Scientist: The target is a winged helix DNA-binding domain-containing protein from Chloroflexota, possibly just one domain of it.

Target sequence: MNEDWRTLTDVDKLIHEPSRLMILTILVSVEKADFVYLQRETGLTRGNLSVHLTKLSEAGYIDIQKTFNGKVPQTICQITDTGKQAFLRYREYLKSVVEKISTSG

Starting binder sequence: MSKDAKVIKEMLEILIEDVDELEKVLSDDDDDDDDDDNKKKAAKIAKKYWNKAKKLFEKNRKSMKSKVGEKALVHIMDLHEIVYDSFMELVKS

A model of the two together, with the target as the first chain:
Amino acid sequence: MNEDWRTLTDVDKLIHEPSRLMILTILVSVEKADFVYLQRETGLTRGNLSVHLTKLSEAGYIDIQKTFNGKVPQTICQITDTGKQAFLRYREYLKSVVEKISTSG
Amino acid sequence: MSKDAKVIKEMLEILIEDVDELEKVLSDDDDDDDDDDNKKKAAKIAKKYWNKAKKLFEKNRKSMKSKVGEKALVHIMDLHEIVYDSFMELVKS
């Protein structure tokens, strides 16, 4: 009845966090955005946004490209296929929360 | 923080609280609780958070200044609807 796979379907803690969920929801909508755009759309401080983007990048959910627009440094973030699949799994997790009440299989 | 960002963040905080509170009800191992009581308690929580999210969405959707903010807000409402619909089906059946 209680299986290891239920533990493996526990919430993705990288996604189930208000700031990171906000970042992913935006990137699902636009595919890619630069740091300034994300900071404005999320309202996060520069430091907090940077930490969250790094965590998402380390998980493979986004790609971070550091480049230049003229002389101005630019950080471009793009959701990956892995990130899109993780977001879909998070949606499935939301559906699955109700199953913890049900005793019928 | 822009007005758009504040609305989006608040909508996501409501979603996170909703799911977290629902999980607490579902993880409560009180053996005396009947299954119907847990369903009613969960449905009440899901309805409470759905009403909060819906009010915030309706209040702000037309005043979003960013096209991306509007799309993000719609995506977030879809997440809220997933949770809400799942739990409302429990009380209908």
């Amino acid at each position: 009845m209680n299986e290891d796979w239920r533990t493996l379907t526990d919430v993705d803690k990288l996604i189930h966090e208000p700031s990171r969920l906000m970042i992913l929801t935006i990137l699902v909508s636009v595919e890619k955005a630069d740091f300034v755009y994300l900071q404005r759309e999320t309202g996060l401080t520069r430091g907090n946004l940077s930490v969250h983007l790094t965590k998402l990048s380390e998980a493979g959910y986004i790609d971070i490209q550091k480049t230049f627009n003229g002389k101005v440094p630019q950080t471009i973030c793009q959701i990956t296929d892995t990130g899109k699949q993780a977001f879909l799994r998070y949606r499935e997790y939301l559906k699955s929360v109700v199953e913890k009440i049900s005793t019928s299989g | 923080m822009s007005k758009d960002a504040k609305v989006i963040k608040e909508m996501l905080e409501i979603l996170i609280e909703d799911v977290d509170e629902l999980e607490k009800v579902l993880s409560d191992d009180d053996d005396d609780d009947d299954d119907d009581d847990n369903k009613k308690k969960a449905a009440k929580i899901a309805k409470k958070y759905w009403n909060k999210a819906k009010k915030l969405f309706e209040k702000n959707r037309k005043s979003m200044k960013s096209k991306v903010g509007e799309k993000a807000l719609v995506h977030i409402m879809d997440l809220h609807e997933i949770v809400y619909d799942s739990f409302m089906e429990l009380v209908k059946s």

Colleague: All the structures and binding effects here come from computer models, not measurements.

Scientist: The first mutant combines E13Q, K71L and L79K. The binder's Glu13 rests against the target's Pro18, Lys71 grazes its Ser29, and Leu79 nestles among its Phe87, Arg91 and Leu94. What happens?

Colleague: It is predicted to bind far more weakly, with no reliable placement on the target. Lysine brings a positive charge into a largely oily site beside an arginine, a plausible cost, but these mutations can't be judged separately.

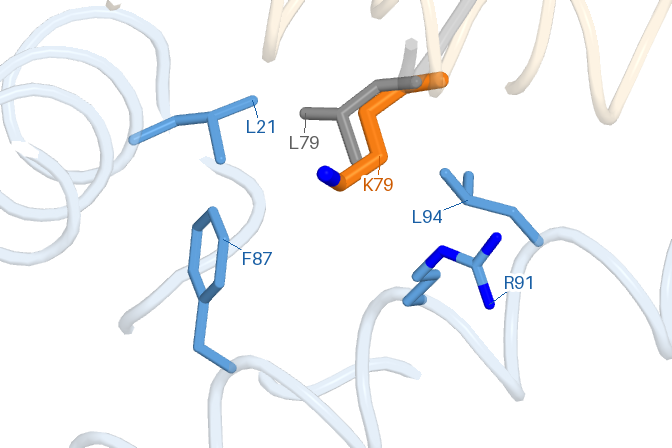
Binder mutation L79K near the target's Leu21, Phe87, Arg91 and Leu94, with the old side chain gray, the new one orange and target residues blue. Each close-up shows one of several predicted models, with close polar atoms joined by dashes; the text counts only contacts that most of the models share.

Scientist: What about L79V alone, at that same site on the binder's third helix?

Colleague: That is predicted to be very harmful, and the pose is uncertain. Valine is hydrophobic but shorter, so it may fail to reach the target's Phe87 and Leu94.

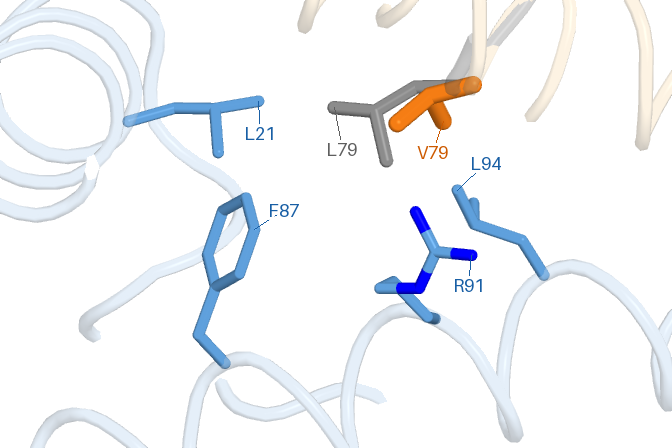
L79V, laid onto the baseline pose, with the target's Leu21, Phe87, Arg91 and Leu94.

Scientist: Earlier in that helix, Val68 leans on the target's Val30 and Tyr37. How does V68T fare?

Colleague: Weaker binding is predicted, with no dependable pose. Threonine swaps a methyl for a hydroxyl, which may be poorly accommodated in this baseline, though there are no trustworthy contacts to confirm it.

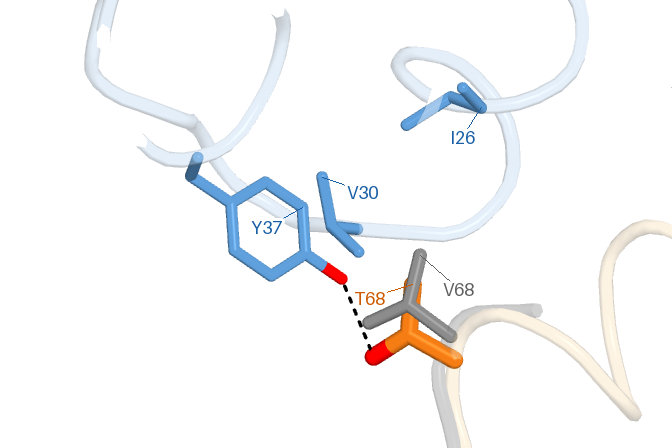
V68T beside the target's Ile26, Val30 and Tyr37.

Scientist: Next are A5L, D35E and A72R together. Ala5 sits against the target's Thr42, Asp35 skims its Ile101, and Ala72 lightly touches its Thr25, Ile26 and Ser29.

Colleague: The combination is predicted to be severely harmful, and the binder finds no convincing position. Replacing the alanines with much larger residues could crowd the interface, but no single mutation can be blamed.

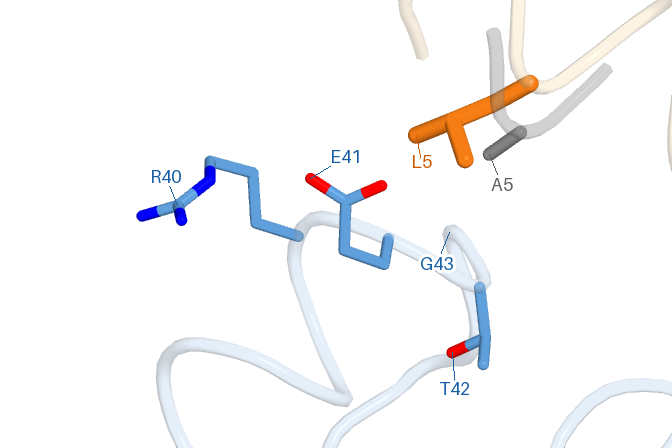
A5L near the target's Glu41, Thr42 and Gly43.

Scientist: The binder's His75 lies against the target's Thr25 and hydrogen-bonds to its Ser29. What does H75N do?

Colleague: This mutant is predicted to bind more weakly, and its placement is unclear. Asparagine can still form hydrogen bonds, but it may offer too little surface to cover Thr25.

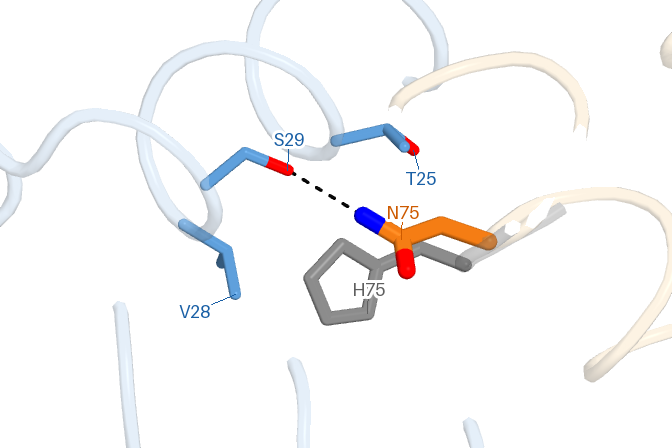
H75N with the target's Thr25, Val28 and Ser29.

Scientist: On the first helix, Glu23 has a hydrogen bond to the target's Tyr93 and a salt bridge to its Lys100. And with E23D?

Colleague: It is predicted to be harmless, though no improvement, so the baseline stands. The shorter aspartate loses both bonds and only brushes Tyr93. Perhaps a negative charge near Lys100 is enough.

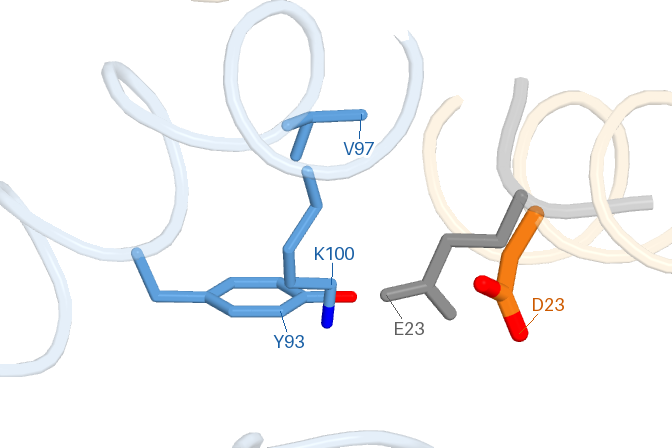
E23D facing the target's Tyr93, Val97 and Lys100.

Scientist: Now take V68T, H75I and L79M together. The old residues meet the target at Val30 and Tyr37, at Thr25 and Ser29, and at Phe87, Arg91 and Leu94, respectively.

Colleague: This mutant is predicted to bind far more tightly and becomes the baseline. Thr68 hydrogen-bonds to the target's Tyr37 and touches its Ile26 and Glu41. Ile75 gives up the Ser29 bond but bridges Thr25 and Phe87. Met79 keeps leucine's partners and adds Tyr90, while the binder's Glu23 settles against Tyr93.

Better filling of the hydrophobic surface around Phe87 is a likely reason, though no mutation can take the credit individually. V68T alone is predicted to be harmful, so its effect may depend on its companions.

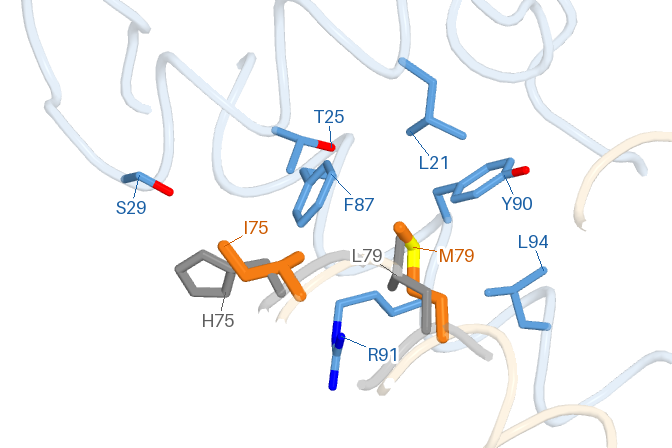
L79M and H75I among the target's Thr25, Ser29, Phe87, Tyr90, Arg91 and Leu94.

Scientist: In this baseline, Glu23 lies against the target's Tyr93 and still bonds to it and to Lys100. What about E23I?

Colleague: The mutation is predicted to be harmful. Isoleucine still touches Tyr93 but can form neither bond, and new contacts elsewhere, such as the binder's Val19 with the target's Leu94, don't compensate. Since aspartate is tolerated in the earlier baseline, the charge may matter more than the exact bonds.

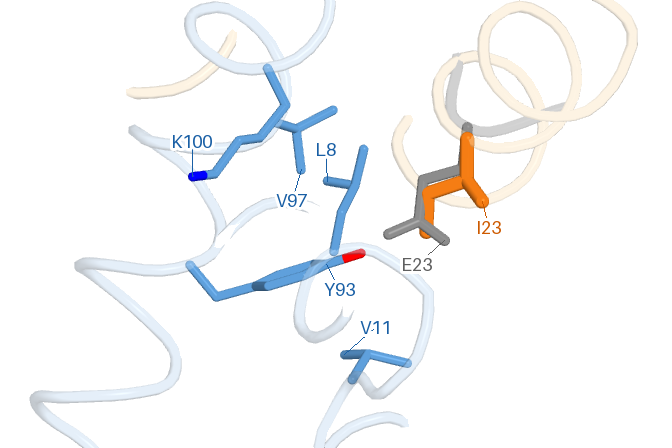
E23I near the target's Tyr93, Val97 and Lys100.

Scientist: Suppose we combine L15V, D35E and S86A. Leu15 just reaches the target's Leu21 and Tyr90, Asp35 has no lasting partner, and Ser86 rests on the target's Val98.

Colleague: Much weaker binding is predicted, without a credible pose. Trimming Leu15 might loosen the binder's own core, and Ser86 loses its hydroxyl, but the cause remains unresolved.

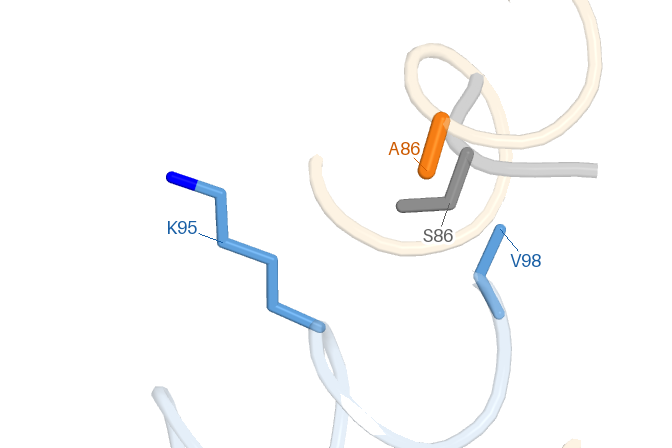
S86A beside the target's Lys95 and Val98.

Scientist: And A5D, L15F and S66L? Ala5 contacts the target's Thr42, Leu15 grazes its Leu21 and Tyr90, and Ser66, in a binder loop, hydrogen-bonds to its Glu41.

Colleague: Together they are predicted to be highly harmful, leaving the pose in doubt. Aspartate would put a negative charge near Glu41, leucine can't replace serine's hydrogen bond, and phenylalanine adds bulk. Any of these could contribute.

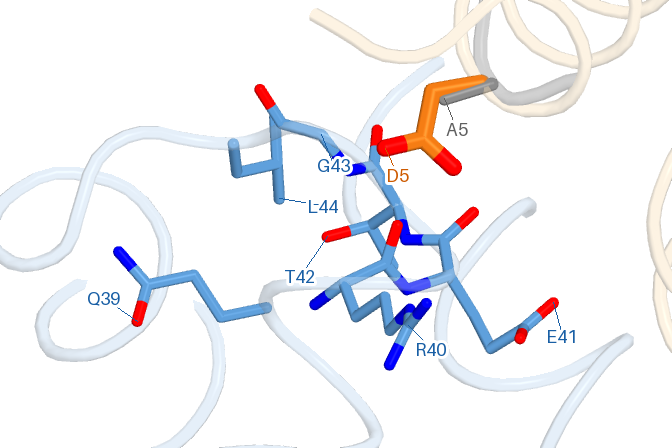
A5D, laid onto the baseline pose, near the target's Glu41, Thr42 and Gly43.

Scientist: Ile16, on the first helix, covers the target's His16, Glu17 and Pro18. How does I16V do?

Colleague: It is predicted to be helpful, and it joins the baseline. Valine keeps the target's His16 and Pro18 but lets go of Glu17, while the binder's Leu12 gains contact with Pro18. The smaller side chain may let the helix sit more snugly.

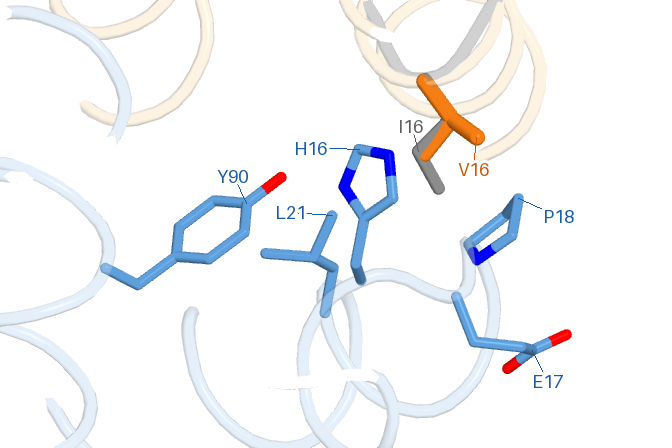
I16V against the target's His16, Glu17 and Pro18.

Scientist: What about D35E by itself? Asp35, on the second helix, only skims the target's Ile101.

Colleague: Predicted binding is about the same, so it isn't kept. Glutamate brushes the target's Ser102 instead. This position seems peripheral, which suggests that the other mutations account for the losses in earlier mutants containing D35E.

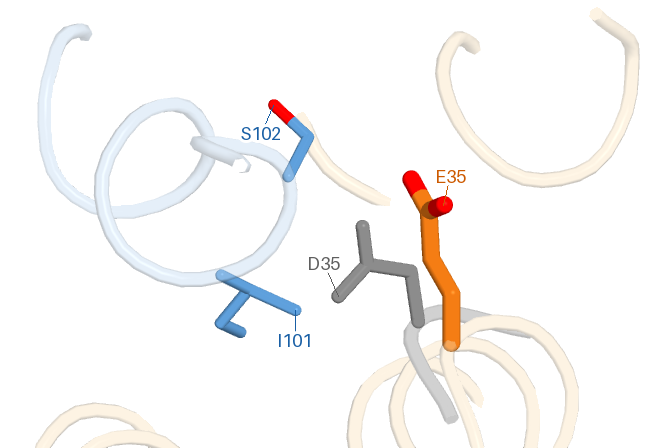
D35E near the target's Ile101 and Ser102.

Scientist: Then try D35E with K9L and V83I. Besides Asp35's light contact, Lys9 lies across the target's Pro18 and Met22, and Val83 meets its Leu94.

Colleague: The set is predicted to be harmless but brings no gain, and the baseline stays. Leu9 and Ile83 keep the same partners, and Glu35 grazes the target's Ser102 and Gly105. The target's Val97 trades the binder's Phe87 for its Leu22. Leucine may simply do what the hydrocarbon stem of lysine already does.

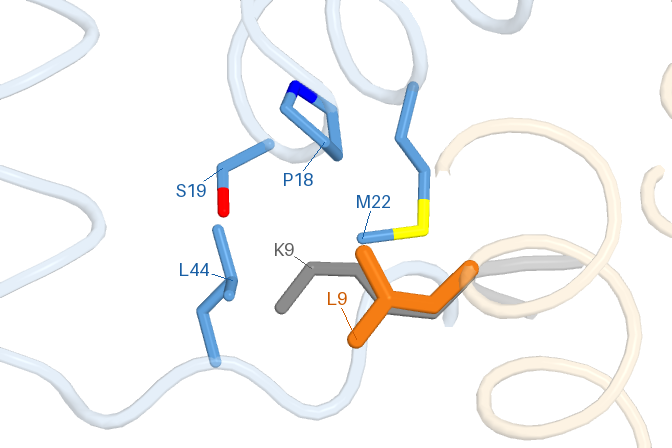
K9L with the target's Pro18, Ser19 and Met22.

Scientist: Back at Ala5, which sits against the target's Thr42, what does A5F do alone?

Colleague: It is predicted to bind much more weakly. The ring leaves Thr42 for the target's Met22, Ile26 and Glu41. Meanwhile the binder's Ser66 loses its bond to Glu41, and Thr68 loses its packing against the target's Tyr37. The bulk seems to disturb neighbouring contacts, which would also fit the mutants containing A5L and A5D.

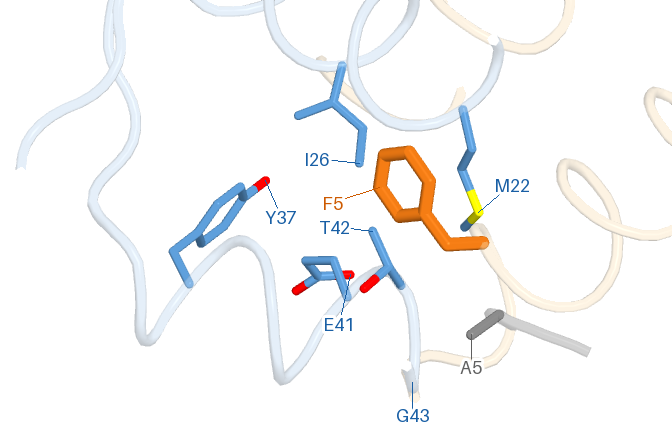
A5F among the target's Met22, Ile26, Glu41 and Thr42.

Scientist: Gly69, on the third helix, makes only faint contact with the target's Glu41. What happens with G69L?

Colleague: Tighter binding is predicted, and this mutant is the new baseline. Leucine fits against the target's Ile26 and Glu41, probably filling space that glycine leaves empty. It also generally suits a helix better than glycine does.

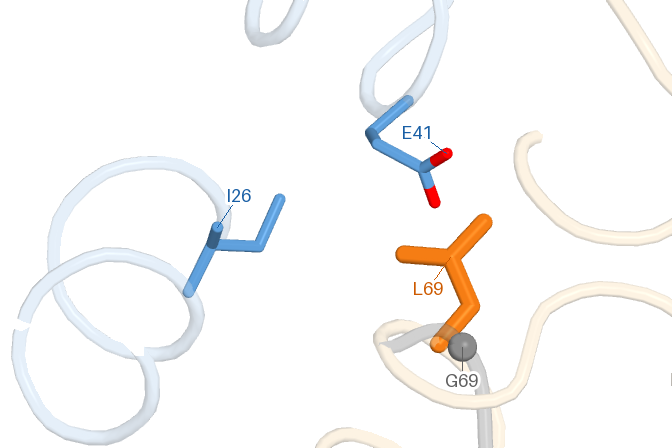
G69L beside the target's Ile26 and Glu41.

Scientist: One helical turn along, Ala72 grazes the target's Thr25. How about A72V?

Colleague: That is predicted to be harmless, with no advantage, so alanine stays. Valine presses against the target's Thr25 and Ile26, but the binder's Thr68 loses Ile26. The gain and loss may cancel.

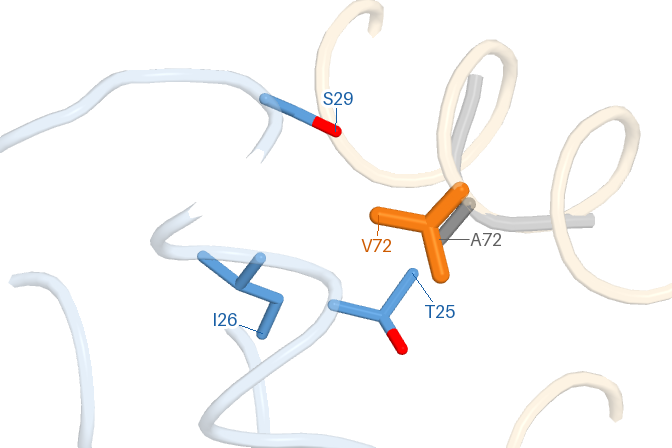
A72V with the target's Thr25, Ile26 and Ser29.

Scientist: Leu69 now touches the target's Ile26 and Glu41. What does L69F do?

Colleague: The mutation is predicted to be very harmful. Phenylalanine keeps those partners and reaches the target's Met22, and some contacts appear elsewhere. However, the binder's Ser66 loses its bond to the target's Glu41, Thr68 parts from Ile26, and Leu12 from Pro18. The ring may be too large, shifting its neighbours much as A5F seems to.

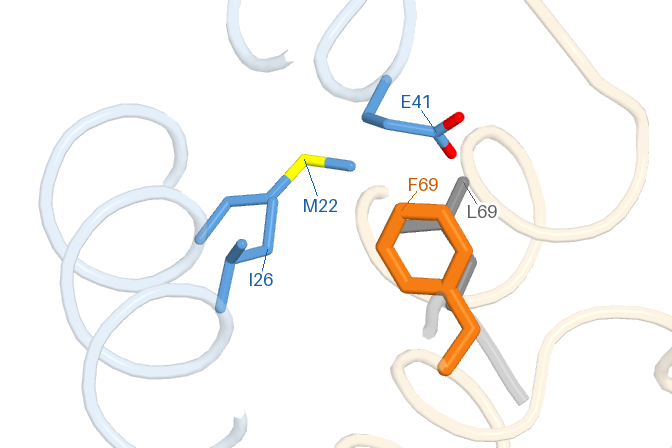
L69F near the target's Met22, Ile26 and Glu41.

Scientist: The binder's Asp20 hydrogen-bonds to the target's His16. What about D20L?

Colleague: A large drop in binding is predicted. Leucine can't make that bond and hardly reaches His16, and a new contact between the binder's Thr68 and the target's Val30 doesn't make up for it. The histidine appears to need a polar partner here.

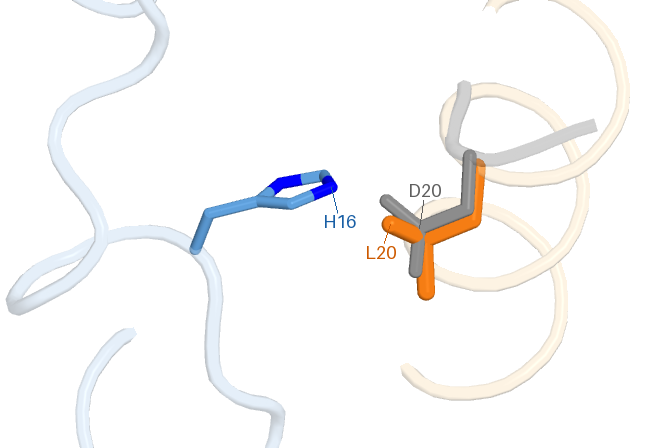
D20L facing the target's His16.

Scientist: And L69H, again replacing the leucine that lies against the target's Ile26 and Glu41?

Colleague: It is predicted to be harmless, without improving on leucine, so the baseline holds. Histidine gives up Ile26 but lies against Glu41 and hydrogen-bonds to its side chain and backbone. The binder's Thr68 also gains contact with Glu41. Polar bonds apparently can stand in for the lost hydrophobic contact.

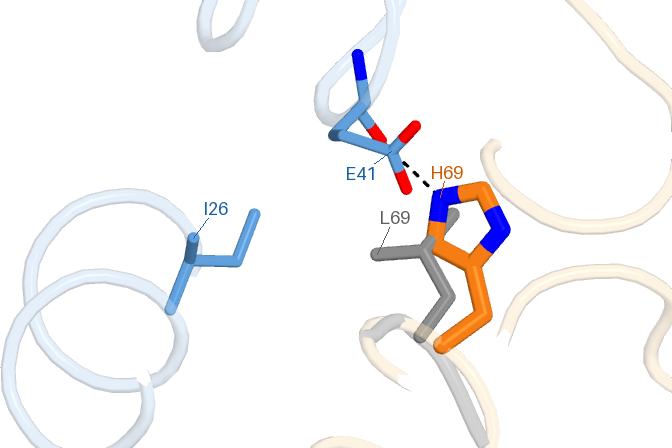
L69H with the target's Ile26 and Glu41.

Scientist: Which design comes out best overall?

Colleague: The one carrying I16V, V68T, G69L, H75I and L79M. It has a confidently modelled interface and is predicted to bind far more tightly than the starting binder.

Final sequence: MSKDAKVIKEMLEILVEDVDELEKVLSDDDDDDDDDDNKKKAAKIAKKYWNKAKKLFEKNRKSMKSKTLEKALVIIMDMHEIVYDSFMELVKS

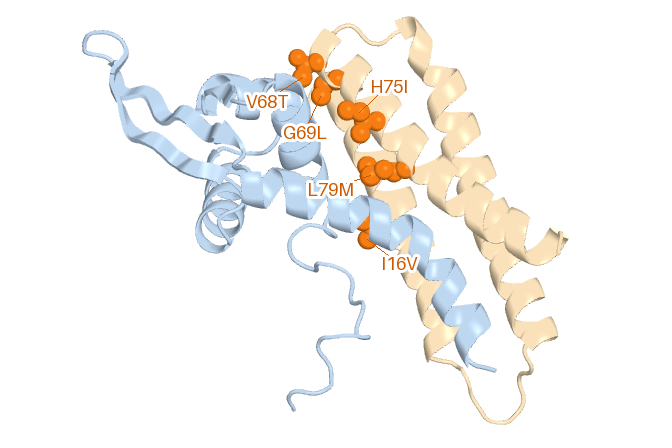
The final complex, with the target pale blue, the binder pale orange and side chains that differ from the start as orange spheres.

Scientist: So what does this target want from a binder?

Colleague: The predictions favor a well-fitted hydrophobic surface on the binder's first and third helices. Position 79 suits a long, nonpolar side chain reaching the target's Phe87, Tyr90 and Leu94. Methionine there does well together with Ile75 and Thr68, though only as a set. The binder's Ile82, Val83, Phe87 and Leu90 continue that surface along the target's helix from Leu94 to Ile101, while its Ile8 and Leu12 cover the target's Met22.

Size matters elsewhere. The predictions favor a small alanine at binder position 5, valine over isoleucine at 16, and leucine or histidine at 69. They also favor keeping polar partners: Asp20 for the target's His16, an acidic residue at 23 near its Lys100 and, less directly tested, Ser66 for its Glu41.

They argue against phenylalanine at 5 or 69, shortening position 79 to valine, asparagine at 75, and hydrophobic replacements at 20 or 23. Extra contacts seem to help only when they leave the neighbouring ones intact.